Mutating a nanobody against a Gordonia phosphatase domain

The target was the phosphotyrosine protein phosphatase I domain-containing protein from Gordonia, or possibly one domain of it: MSEPLRILFVCTGNICRSPMAERICAGIAAATGVSVEVASAGVGALNGQQMHPYAVDVLREHRYDPDGFESRYLRPSMVSDADLVLCLAREHRAKVQQAVPVRWKRAFTLVEFAELSSVGSLDDILGARGRVDTNAEWLDIADPIGHPREDFERVYAEVEPQVQRLVEWVAVATTD

The starting nanobody, numbered sequentially along the chain rather than by an antibody scheme: EVQLVESGGGLVQAGGSLRLSCVASGITLDDNLNAWYRQPPGNERDWVATIDGDLTWSADSVKGRFTVSRDNAKNTLYLQMNSLEPEDTATYYCWDLEAGIWGQGTLVTVSS

Structure prediction before any mutation:
């Protein structure tokens, strides 16, 4: 009955980190019957690139669907249309907040949001936001571009548990 | 100052070959992600090919015909274009992810 929650994942190039988060999120949500709309974009992306081949390989190996992906440059309207913007690093969060300042509260790092997700509703999370040092380096999922395939596995290993926590939160937040 | 300068474009008959160059200054291309895009007349820029380290991948429309490569000693990105078709007519641009910049473009015209 209610509209699905709309989540936008953001990184720099939109060919590695945020596409993984998007496809992992879509996959977990489908497997668990959770209604969510997911998309991704990049603060320095170009439109129309295929996902990085190592990201494709990693997603397939973990039985997620990498097919049909095209990179997108982040537009302010994408931020405005999202209920949550989940950034793979602090620098992306800062860029999103600078691009659409009136929506600054909707932008978190993925790691930050996942840490706060057990608190309760989105309003509860906003009130508890100060419990996390929002400038902490551990909030960043480092860019694997220019690095061996093993770094793409690291990104997967860092992203997947956080997205699992996110989808669990969505299930609770949207069942009312 | 950071610049990318494309060259090597021109008029070529269908079935022919061209090699485009993109010389970087003010940045190092080594261990960075670079891409080629093209803008057909009156259209948006379309992705052509990307290189990250030794790994390359390309759009389906050019796969098998175009090859992206990089010479780190010359700080130069290349696009080898074979079996050219009139649909390949466009201004070709190189791009660097870290600097987030484009070159000024080089025009390729493929006649039938």
């Amino acid at each position: 009955m209610s509209e699905p929650l709309r989540i936008l994942f953001v990184c720099t190039g939109n060919i590695c980190r945020s596409p993984m988060a998007e496809r992992i999120c879509a996959g977990i949500a489908a497997a668990t019957g959770v209604s969510v709309e997911v998309a991704s974009a990049g603060v320095g992306a170009l439109n129309g690139q295929q996902m990085h081949p190592y990201a494709v390989d990693v997603l397939r190996e973990h039985r997620y669907d990498p097919d049909g992906f095209e990179s997108r440059y982040l537009r302010p309207s994408m931020v405005s249309d999202a209920d949550l913007v989940l950034c793979l690093a602090r620098e992306h969060r800062a860029k999103v907040q600078q691009a659409v300042p009136v929506r600054w509260k909707r932008a978190f790092t993925l790691v930050e949001f996942a840490e706060l997700s057990s608190v309760g509703s989105l309003d509860d999370i906003l009130g508890a936001r100060g419990r996390v040092d929002t400038n902490a380096e551990w909030l960043d999922i480092a860019d694997p571009i220019g690095h061996p395939r093993e770094d793409f596995e690291r990104v997967y290993a860092e992203v997947e548990p956080q997205v699992q926590r996110l989808v669990e939160w969505v299930a609770v937040a949207t069942t009312d | 100052e950071v610049q990318l300068v494309e060259s090597g474009g021109g008029l070529v008959q269908a079935g022919g070959s061209l090699r485009l160059s993109c010389v970087a200054s003010g940045i190092t291309l080594d261990d960075n992600l670079n891409a080629w895009y093209r803008q057909p007349p009156g259209n948006e820029r379309d992705w052509v090919a990307t290189i990250d380290g030794d790994l390359t991948w390309s759009a389906d429309s050019v796969k098998g015909r175009f090859t992206v490569s990089r010479d780190n000693a010359k700080n130069t990105l290349y696009l080898q274009m074979n079996s050219l078709e009139p649909e390949d007519t466009a201004t070709y641009y190189c791009w660097d992810l870290e600097a987030g910049i484009w070159g000024q473009g080089t025009l390729v015209t493929v006649s039938s």

Every structure and effect described here was computed, and none has been confirmed by experiment.

1. Engineered into the starting nanobody, the L55T mutation loosened predicted binding. L55, in CDR2, had rested against P53 and Y54 on a target helix. Threonine touched the target's H52 and P53 and made a hydrogen bond to Y54 in place of the packing. Elsewhere, the binder's W57 gained contact with target Q50, while its Y37 lost contact with target Q49. Proline and tyrosine rings offer a largely nonpolar surface, so the new bond may have been poor compensation for a greasy side chain. The starting design remained the parent, the best so far and the base for the next mutation.

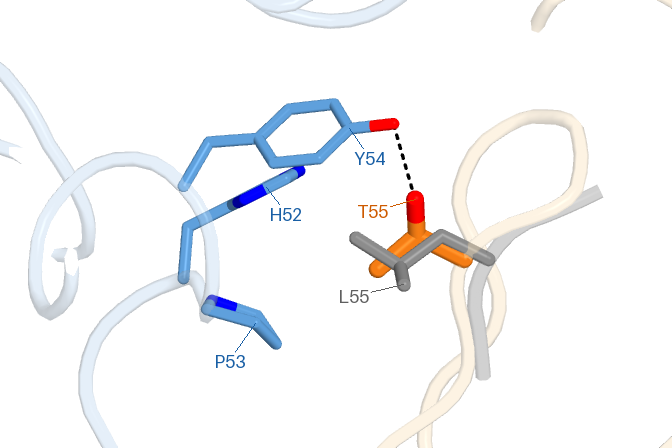
L55T beside target H52, P53 and Y54, with the old side chain in gray, the new one in orange and the target's residues in blue. The close-ups each come from a single predicted structure, whose polar contacts are dashed; only those that persist from model to model count as bonds in the text.

2. When L33E was introduced into the parent, predicted binding was greatly weakened. L33, in CDR1, had packed against I145 in a target loop. With glutamate there, the model could not place the nanobody with confidence, so no new contacts could be assigned. A likely reason is that a carboxylate is costly to strip of water, and an isoleucine offers it nothing in return. Leucine stayed.

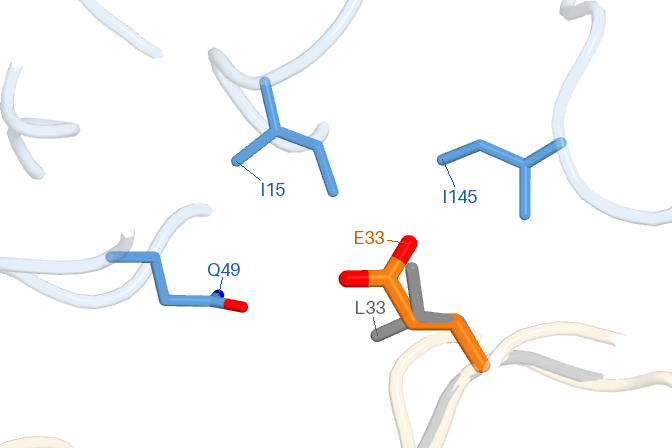
L33E, with the variant laid onto the parent's pose, near target I15, Q49 and I145.

3. T56P was predicted to be beneficial for binding relative to the parent. Neither threonine nor proline at this CDR2 position kept a steady contact with the target, but the binder's framework residue D60 gained a hydrogen bond to target Q50. Proline restricts the backbone, and it may have steadied the segment that presents the binder's residues 55 and 57, although the contacts alone did not establish that. The T56P variant became the parent.

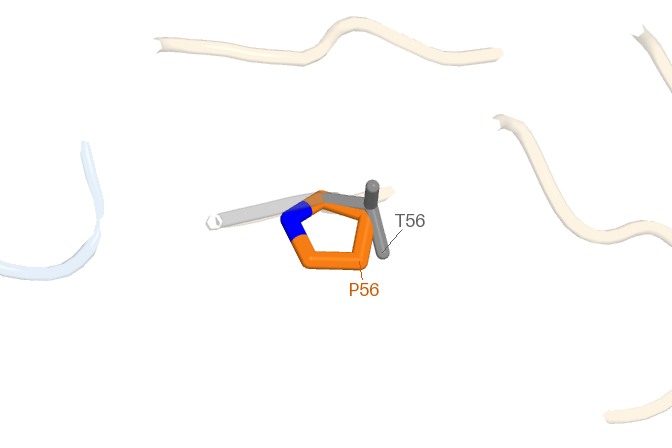
T56P, with no target residue close enough to be drawn.

4. Computationally, the binder carrying T50L bound far less favorably than the parent. T50, in CDR2, had formed a hydrogen bond with Q49 in a target loop. Leucine could only lean against that glutamine, which picked up a hydrogen bond from the binder's Y37 instead. The replacement bond evidently did not make up the difference, suggesting that this spot suits a small polar side chain better than a larger hydrocarbon. The mutation was dropped.

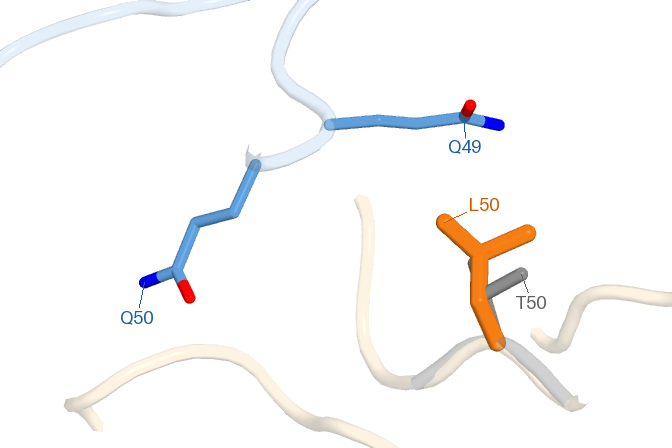
T50L next to target Q49 and Q50.

5. The double mutation L55V/G100Q outperformed the parent in predicted binding. V55 kept leucine's contacts with target P53 and Y54 and also touched target H52, while the binder's W57 gained packing against target Q50. In CDR3, G100 had made no steady contact, whereas glutamine reached target G44, lay against it and hydrogen bonded to its backbone.

Both changes made chemical sense. Valine has roughly the shape of the threonine from step 1 but is wholly nonpolar, and a glycine in the target leaves its backbone accessible to a long polar side chain. Neither mutation was tested alone, so the gain belonged to the pair, and both were carried forward.

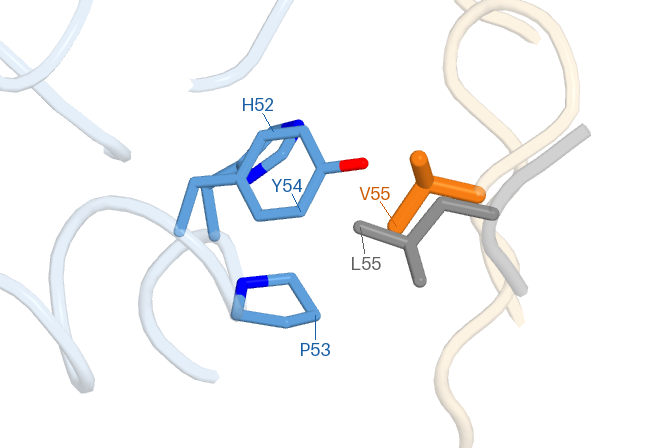
L55V against target H52, P53 and Y54.

6. Added to this new parent, L97Y tightened predicted binding. L97, in CDR3, had touched target I145 in the starting design, but by now it only grazed target G44. Tyrosine packed against the target's T12, D143 and I145 and formed a hydrogen bond with D143. Its ring probably filled space that leucine had left open between the target's loops, with the hydroxyl supplying a donor for the aspartate. Y97 joined P56, V55 and Q100 in the parent.

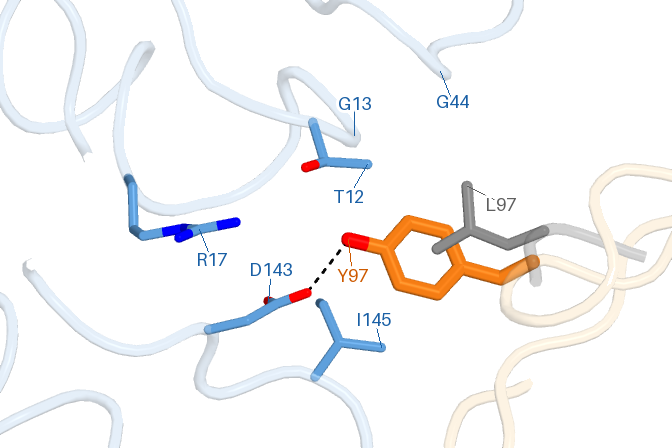
L97Y among target T12, G13, R17, G44, D143 and I145.

7. With D52Q introduced into the parent, predicted binding was weakened. The binder's D52, in CDR2, had been doing several jobs: it hydrogen bonded to target H52 and to the backbone of target G146, and it packed against target H52 and I145. Glutamine kept only the bond to the histidine. A short carboxylate can accept hydrogen bonds from two directions at close range, and the longer, neutral amide apparently could not reproduce that arrangement. Aspartate was retained.

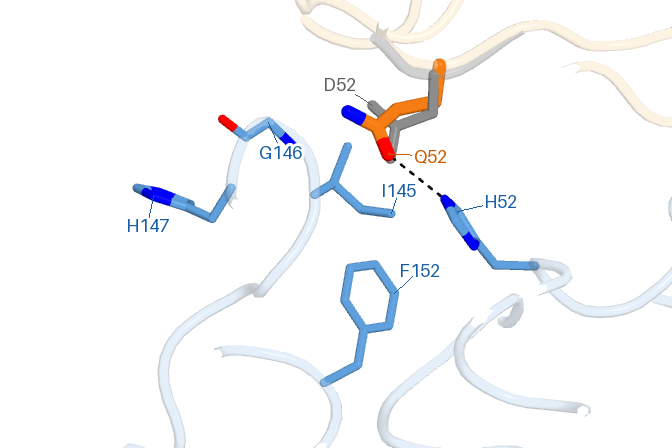
D52Q near target H52, I145, G146, H147 and F152.

8. D31S was likely neutral for binding, the predictions placing it about level with the parent. This CDR1 residue only brushed target G146, whether it was aspartate or serine. Removing the negative charge made little difference, as might be expected at the rim of an interface. The parent was unchanged.

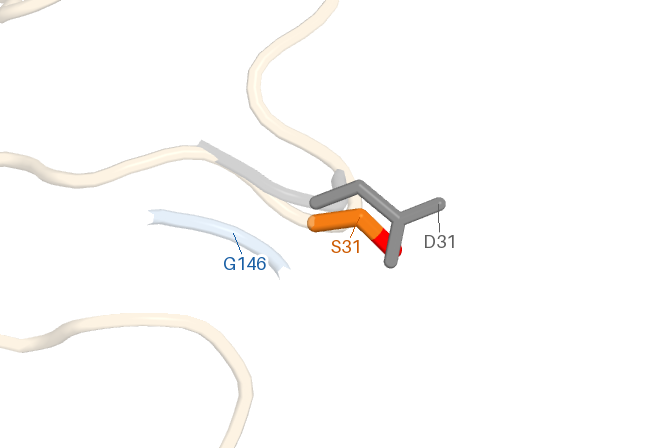
D31S near target G146.

9. In the calculations, the binder carrying D52S/Y97W bound less favorably than the parent. S52 made only glancing contact with target H52, I145 and G146, and both of aspartate's hydrogen bonds were gone. W97 still touched target T12, but lay against G13 and G44 instead of D143 and I145, without tyrosine's bond to D143.

The binder's Q100 also lost its hold on target G44, perhaps crowded out by the larger ring, and its Y37 lost contact with target Q49. A new hydrogen bond from the binder's W57 to the backbone of target M51 did not rescue the design. Either mutation could have caused the decline, and neither was kept.

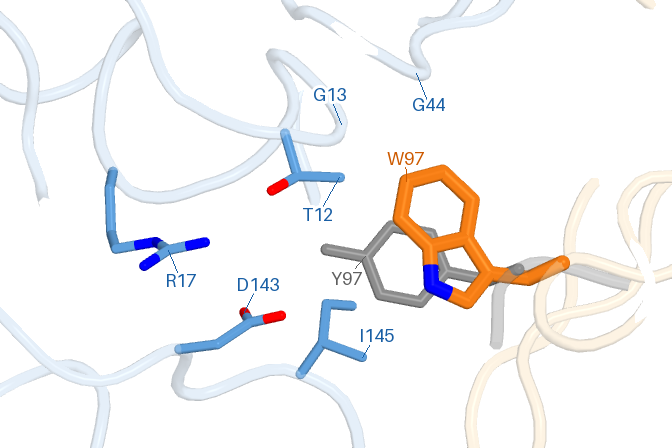
Y97W among target T12, G13, R17, G44, D143 and I145.

10. The D52G/V55F pair fell far short of the parent in predicted binding. Glycine, having no side chain, made no steady contact where aspartate had linked target H52 and G146. F55 touched target P53 but no longer Y54, and the binder's W57 lost its packing against target Q50. The larger ring thus brought no extra contact, though its effect could not be separated from the removal of the aspartate. Both mutations were discarded.

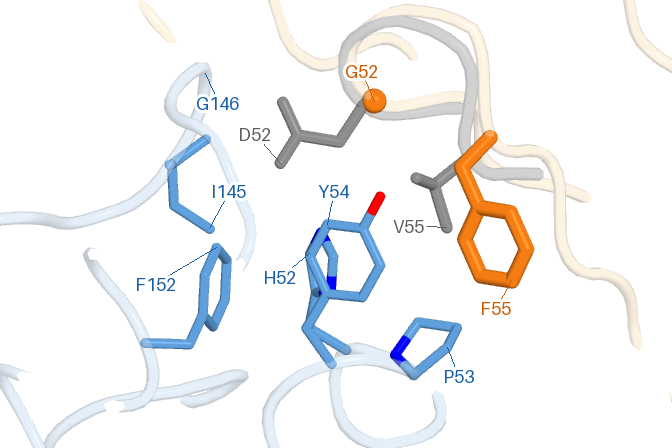
D52G/V55F with target H52, P53, Y54, I145, G146 and F152.

11. Placed in the parent, D52Y sharply loosened predicted binding. Tyrosine reached more of the target than aspartate had, packing against I15, C16, H52 and I145 and hydrogen bonding to the backbone of I145. However, the bonds to target H52 and G146 disappeared. The binder's Y97 also lost both its bond and its packing with target D143, and its Y37 came away from target Q49. The bulky ring seemed to make room for itself at the expense of well-matched contacts elsewhere, and D52 stayed.

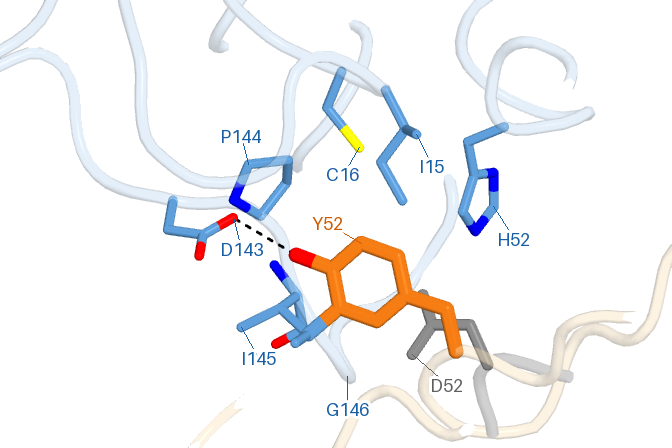
D52Y among target I15, C16, H52, D143, P144, I145 and G146.

12. When D31L was introduced, predicted binding was left essentially unchanged. Like aspartate and serine before it, leucine barely reached target G146. With charged, small polar and hydrophobic side chains all faring alike, the position probably lay too far out for its chemistry to matter much. The parent kept D31.

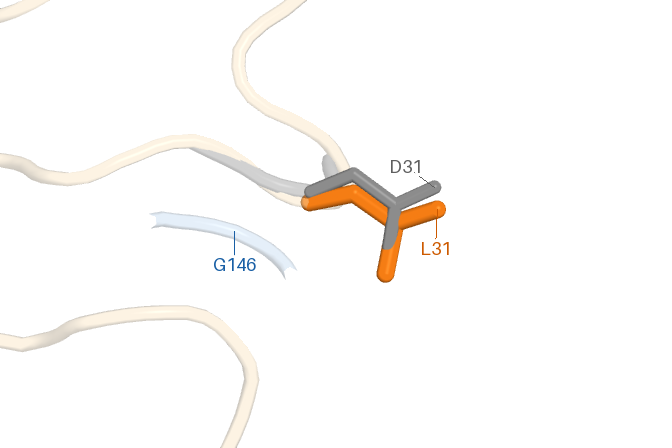
D31L near target G146.

13. T50Y/Q100T was predicted to be strongly detrimental relative to the parent. T50 had hydrogen bonded to target Q49, and Q100 to the backbone of target G44. The variant gave no reliable pose in which to examine either replacement. Tyrosine may have been too large for position 50, in keeping with the leucine result in step 4, and threonine may have been too short to reach from position 100. The two effects could not be told apart, and the pair was set aside.

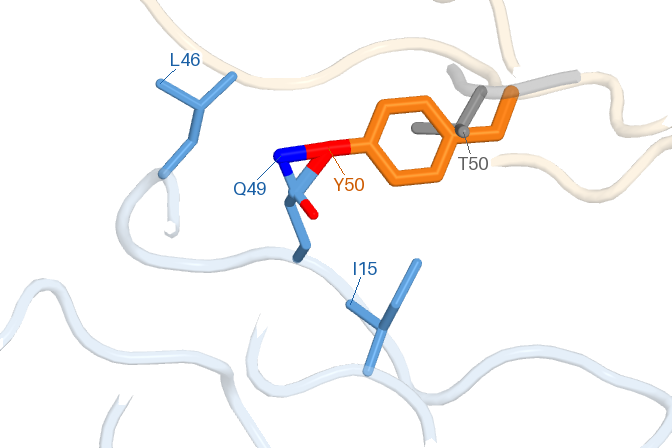
T50Y with target I15, L46 and Q49.

14. Computationally, the D31E/D52R binder compared very unfavorably with the parent. E31 just skimmed target G146, as aspartate had. R52 packed against target I145 and G146 and hydrogen bonded to the backbone of I145, but gave up the bonds to target H52 and G146. As in step 11, the binder's Y97 lost target D143 and its Y37 lost target Q49. Given the tolerance already seen at position 31, the long, positive arginine was the likelier cause, although it was not tested alone. The parent stood.

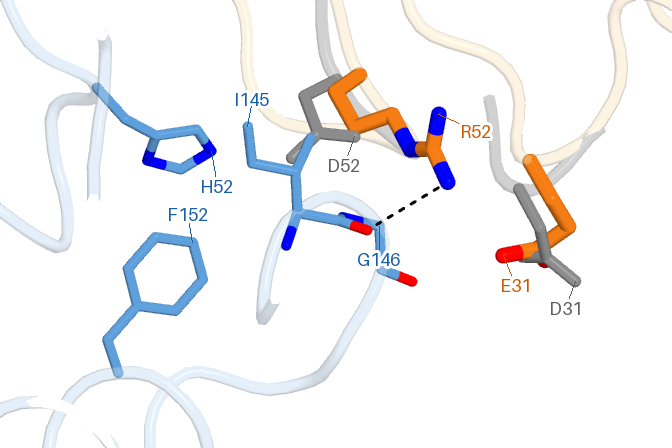
D52R/D31E near target H52, I145, G146 and F152.

15. The combination D52R/Y97F badly underperformed the parent in predicted binding. This time R52 formed a salt bridge with target D143 and touched I145, again without aspartate's hydrogen bonds. F97, lacking the hydroxyl that had bonded to target D143, packed only against T12 and G13. The binder's L33 also lost target I145, and its Y37 lost target Q49. Whatever each mutation contributed, one attractive charge pair apparently could not replace the contacts surrendered around it. Neither was adopted.

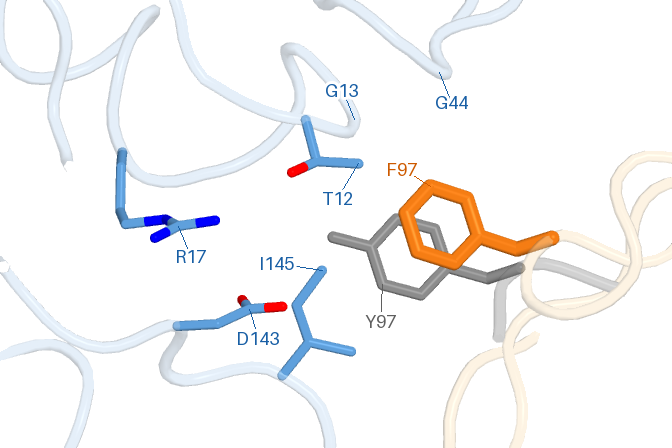
Y97F among target T12, G13, R17, G44, D143 and I145.

The best design overall was the parent established in step 6, carrying L55V/T56P/L97Y/G100Q. It was predicted to bind far better than the starting nanobody, with a confidently modelled interface.

Its sequence: EVQLVESGGGLVQAGGSLRLSCVASGITLDDNLNAWYRQPPGNERDWVATIDGDVPWSADSVKGRFTVSRDNAKNTLYLQMNSLEPEDTATYYCWDYEAQIWGQGTLVTVSS

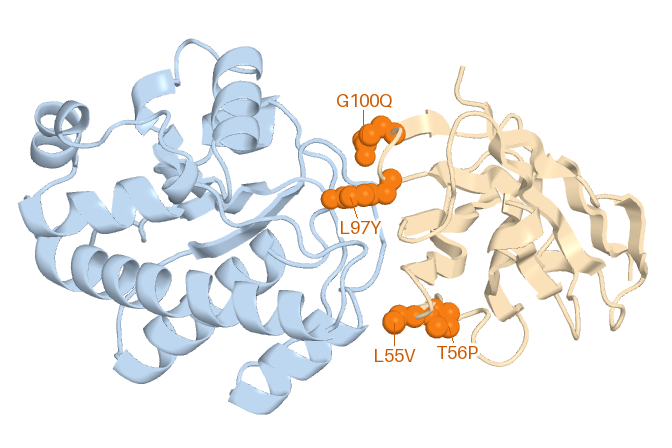
The whole final complex, with the target in pale blue, the binder in pale orange and the side chains that differ from the start as orange spheres.

On this target, the predictions favored short polar side chains at two CDR2 positions: T50, bonding to target Q49, and D52, bridging target H52 and the backbone of G146. Every variant that replaced either one fared worse. Around them, the preferred design used compact nonpolar residues, with L33 on target I145 and V55 on target P53 and Y54, alongside P56, which appeared to help indirectly. In CDR3, the predictions favored tyrosine at 97, combining ring packing with a hydrogen bond to target D143. Glutamine at 100 reached the backbone of target G44, though its benefit was seen only together with V55.

The rest of the modelled interface was largely aromatic and was never mutated. The binder's Y37, W95 and W102 gathered around target L46, its W47 lay along target G48 to Q50, and its W57 covered target I15, Q50, H52 and P53, with D60 also bonding to target Q50. Position 31 accepted serine or leucine with little effect. The predictions argued against a negative charge at 33, a lone threonine swap at 55, bulk at 50, and any of the tested departures from aspartate at 52, even those that made new contacts of their own.